Side-chain edits to a minibinder against aminopeptidase 2

A loop tyrosine, neighbored by acidic residues and oily patches, marked this site on aminopeptidase 2 from Negativicutes. The starting minibinder had 81 residues and met the site with two helices. All structures here were modeled, so every binding effect should be read as a prediction.

Target sequence: MNSDDPIEAWNEHNNNISKNLNFLNSNKLKKLHYKNSIGTDLTIELPEDHIWLGGSEKCAAGIEFNANMPTEEVYTLPKKTGINGTVVSSKPLSYGGNLIDDFSLTFKDGKVIDFTAKDGFETLKKLLDSDDGAKYLGEVALVPYDSPISNSNLIFYNTLFDENAACHLAFGKAYPTCIINGENLSDSELSKKGANDSIIHVDFMIGTKDLDIIGYTEDNTEIKIFTSGNWAF

Starting binder: GESARRRDELADAAERALFRRQIQRLAVGLPIAIYYVVKGGSPNAEELIAELLEIFLERVREVTERFERRVRRRRARRRAQ

(1) The edit p.Ala33Val replaced a first-helix alanine resting on target Phe65. The variant was predicted to bind less strongly than the working design, still the starting sequence. No reliable pose emerged; branched valine may have been too bulky there.

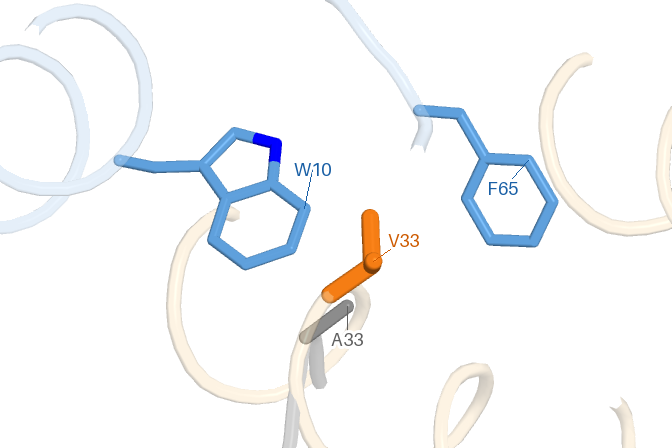
The p.Ala33Val edit near target Trp10 and Phe65, with the old side chain gray, the new one orange and target residues blue. Dashes in these pictures mark polar contacts in a single prediction; the text follows the consensus of the predictions, so the two can differ.

(2) One turn earlier, p.Gly29Leu replaced a glycine that grazed target Pro70. This binder was a weaker predicted hit than the working design. Its placement was uncertain, perhaps because the helix passed too close to the target to admit leucine.

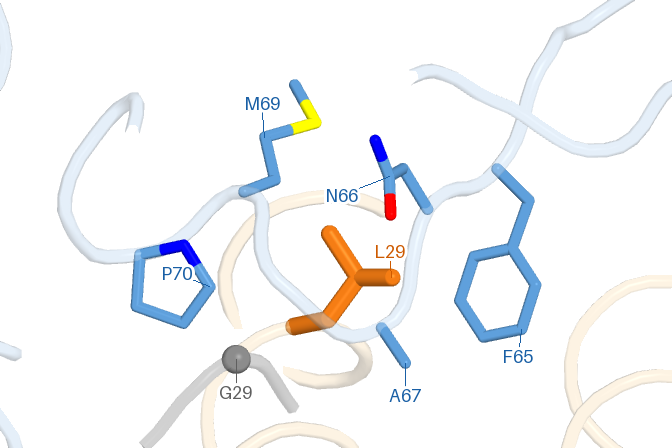
The p.Gly29Leu edit near target Phe65, Met69 and Pro70.

(3) The edits p.Arg25Tyr and p.Ile32Arg came together. Arg25 had formed salt bridges with target Glu73 and Glu139 and contacted Tyr75 and Tyr175; Ile32 had lain against target Ile149 and Phe161. According to the prediction, the variant bound far worse than the working design, with no dependable pose. Losing salt bridges or pushing a charge into an oily patch could each explain this.

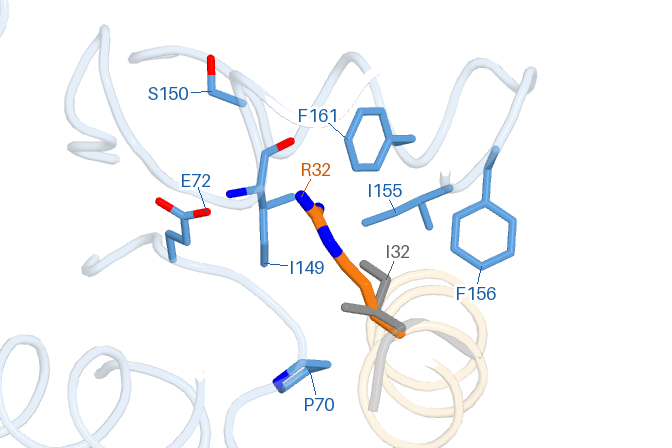
The p.Ile32Arg edit, laid onto the earlier pose, near target Ile149 and Phe161.

(4) On the second helix, p.Arg70Lys replaced an arginine that touched target Pro176 and paired with Asp187. The lysine form was predicted to perform worse than the working design and could not be placed confidently. Since the charge was retained, arginine's reach or broader hydrogen bonding probably mattered.

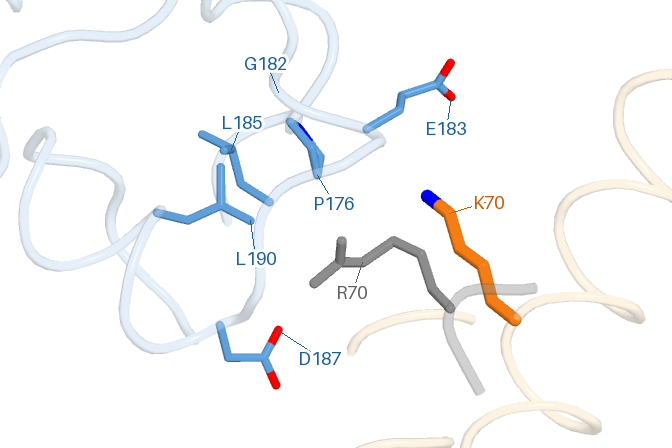
The p.Arg70Lys edit near target Pro176, Glu183 and Asp187.

(5) The edit p.Gln22Asp shortened a first-helix side chain lying against target Tyr175. The variant was predicted to bind more strongly and became the working design. Asp22 kept that contact and added a hydrogen bond to the tyrosine, a plausible source of the gain. Binder Arg21 and Arg74 gained salt bridges to target Glu73 and Asp197, respectively, while binder Arg70 switched from target Asp187 to Glu183.

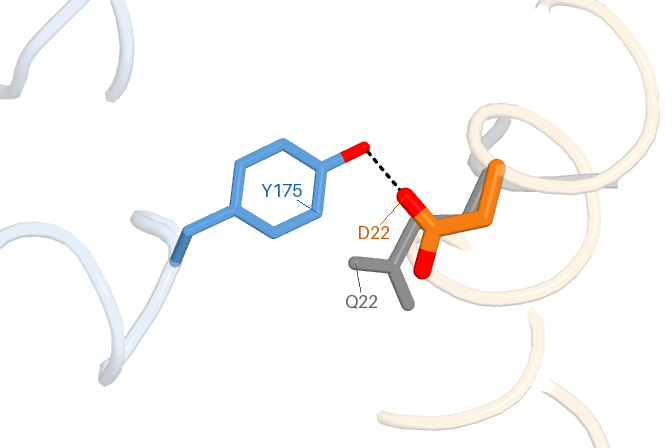
The p.Gln22Asp edit beside target Tyr175.

(6) Next, p.Ala13Phe and p.Arg70His replaced an alanine against target Ile199 and the arginine now paired with target Glu183. The binder was a far weaker predicted hit than the working design, without a credible pose. Phenylalanine may have crowded the interface, and short, mostly neutral histidine would replace arginine poorly; their effects could not be separated.

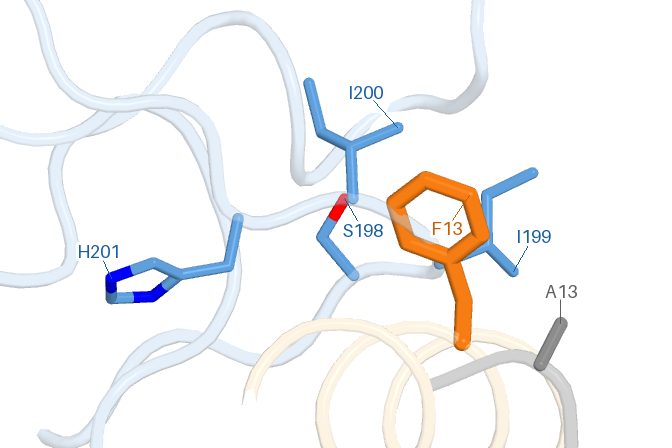
The p.Ala13Phe edit, laid onto the earlier pose, near target Ile199 and Ile200.

(7) The edits p.Leu10Phe and p.Ala17Met enlarged two first-helix residues. Leu10 had touched target Ile199, and Ala17 target Ile200 and His201. Predicted binding was far worse than for the working design. The model found no convincing arrangement, suggesting too little room for one or both side chains.

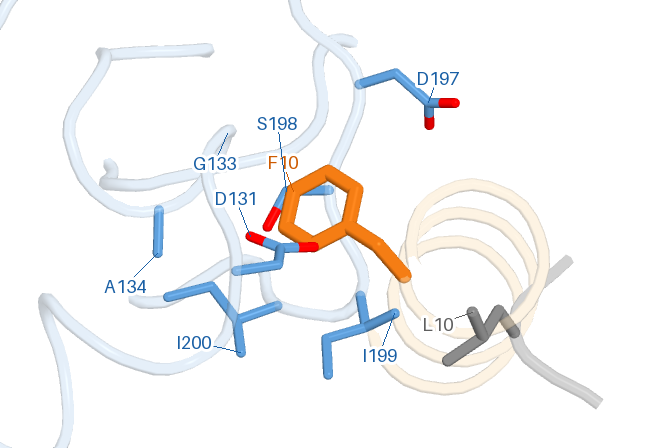
The p.Leu10Phe edit, laid onto the earlier pose, near target Ser198 and Ile199.

(8) The edit p.Val28Thr put a hydroxyl on a side chain that met target Phe161. This form was computed to perform worse than the working design. Thr28 kept Phe161 and reached target Met69, and the second helix gained contacts too. Those additions did not explain the loss; burying a polar group among oily residues might.

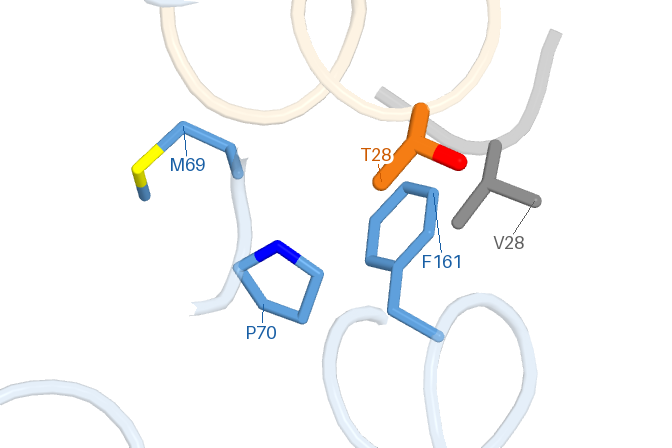
The p.Val28Thr edit near target Met69 and Phe161.

(9) The edits p.Ala14Gly and p.Lys39Ala trimmed an alanine against target Lys173 and a lysine with no lasting target contact. The variant was predicted to bind more strongly and became the working design, retaining Asp22. Gly14 only brushed target Lys173, Ser198 and Ile199, and Ala39 made no stable contact. Relief of crowding was possible, but neither edit could be credited alone.

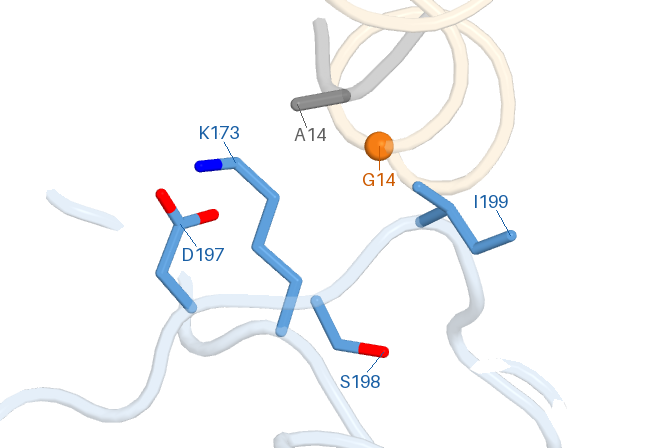
The p.Ala14Gly edit near target Lys173, Ser198 and Ile199.

(10) The edits p.Ala17Val and p.Arg66Val replaced the alanine against target Ile200 and His201 and an arginine that touched target Thr177 and paired with Glu183. The binder was a weaker predicted hit than the working design. Val17 added target Ile199, but Val66 hardly reached Glu183, and binder Leu18 lost its backbone hydrogen bond to target Tyr175. The missing salt bridge or a nudged first helix could have been responsible.

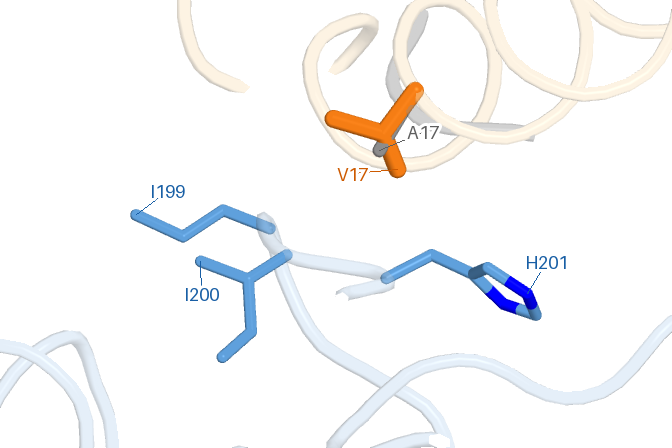
The p.Ala17Val edit near target Ile199, Ile200 and His201.

(11) The edit p.Arg59Gly removed a second-helix side chain that skimmed target Glu57. According to the prediction, the variant bound about as well as the working design, which was kept. Gly59 made no persistent contact, while binder Arg66 paired with target Glu57, perhaps compensating.

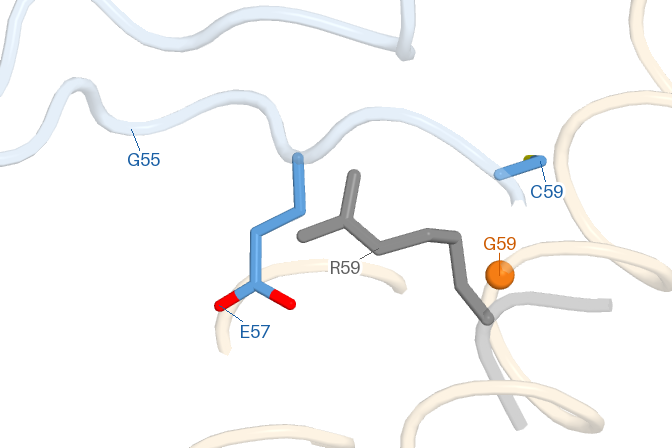
The p.Arg59Gly edit near target Glu57 and Cys59.

(12) The edits p.Gly14Gln and p.Leu18Lys came together. Gly14 had brushed the target around Lys173 and Ile199; Leu18 had nestled against target Lys173, Tyr175 and His201. This form was predicted to perform far worse than the working design, and its pose was unresolved. Glutamine may have lacked space, or the new lysine may have been repelled by target Lys173.

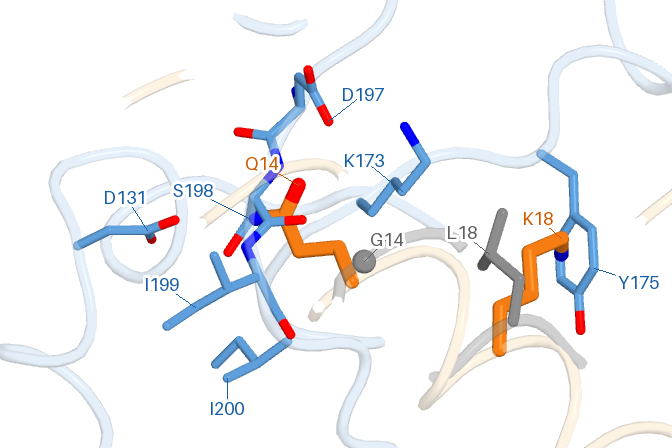
The p.Gly14Gln and p.Leu18Lys edits, laid onto the earlier pose, near target Lys173, Tyr175 and Ile199.

(13) The edit p.Gln24Glu charged a first-helix residue touching target Leu160. The variant was predicted to bind about as strongly as the working design and was not carried forward. Glu24 lost that contact, but binder Ala33 and Leu52 met target Phe65, possibly offsetting it.

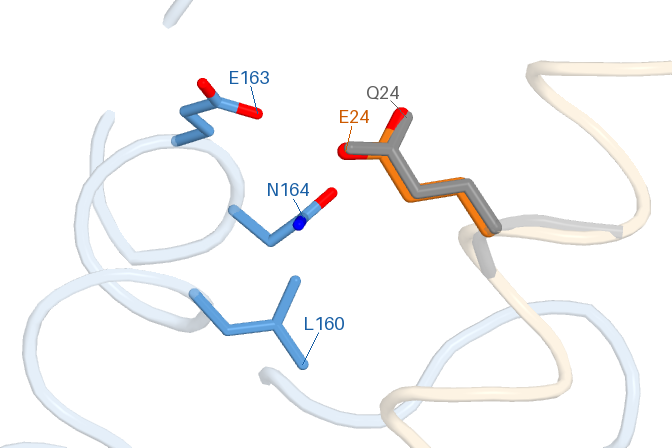
The p.Gln24Glu edit near target Leu160, Glu163 and Asn164.

(14) The edit p.Ile55Val shortened a second-helix residue against target Glu57. The binder was a comparable predicted hit, so the working design stayed. Val55 just reached target Met69, and binder Leu52 met target Phe65. The missing carbon apparently mattered little.

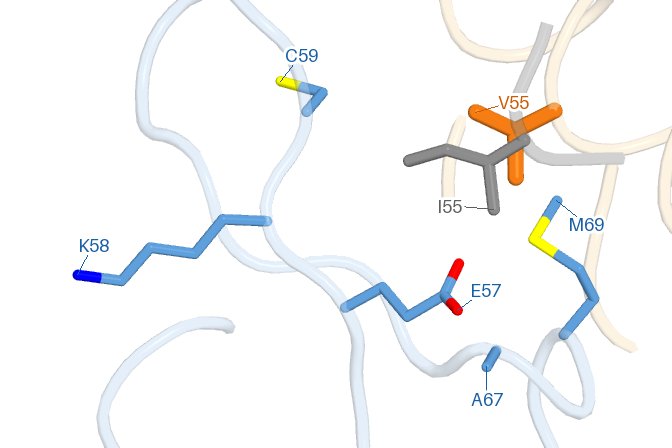
The p.Ile55Val edit near target Glu57 and Met69.

(15) The edit p.Pro31Met replaced a first-helix proline with no sustained target contact. According to the prediction, the variant bound better, and it became the working design. Met31 settled against target Phe161, and binder Arg70 gained a hydrogen bond to the backbone of target Leu185. Methionine probably suited the aromatic surface, and removing proline may also have steadied the helix.

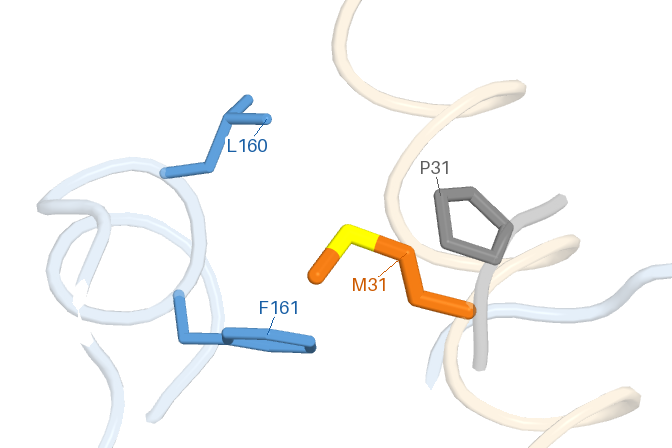
The p.Pro31Met edit near target Leu160 and Phe161.

The best design carried p.Ala14Gly, p.Gln22Asp, p.Pro31Met and p.Lys39Ala. It was predicted to bind far better than the start, with a confidently modeled interface.

Final binder: GESARRRDELADAGERALFRRDIQRLAVGLMIAIYYVVAGGSPNAEELIAELLEIFLERVREVTERFERRVRRRRARRRAQ

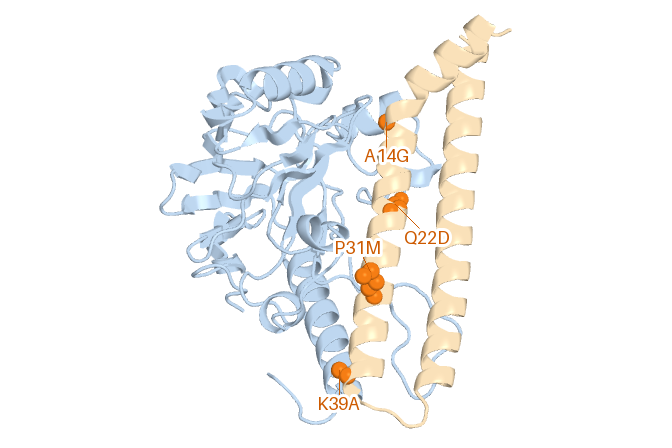
The final complex, with the target pale blue, the binder pale orange and side chains differing from the start as orange spheres.

The predictions favored a first helix that met target Tyr175 with nonpolar Leu18 and hydrogen-bonding Asp22. Binder Arg21 and Arg25 paired with the target's acidic Glu73, Glu139 and Asp203, while nonpolar binder Val28, Met31 and Ile32 covered the patch around target Phe161 and Ile149. On the second helix, binder Arg66, Arg70 and Arg74 engaged target Glu183, Asp187 and Asp197, and lysine was a poor substitute at 70. Binder positions 24, 55 and 59 tolerated the changes tried.

The predictions also favored small residues at binder positions 29 and 33 and disfavored a hydroxyl at 28. On the weaker evidence of paired edits, they argued against bulk at 10, 13, 14 and 17, positive charge at 18 or 32, and giving up the arginines at 25 or 66.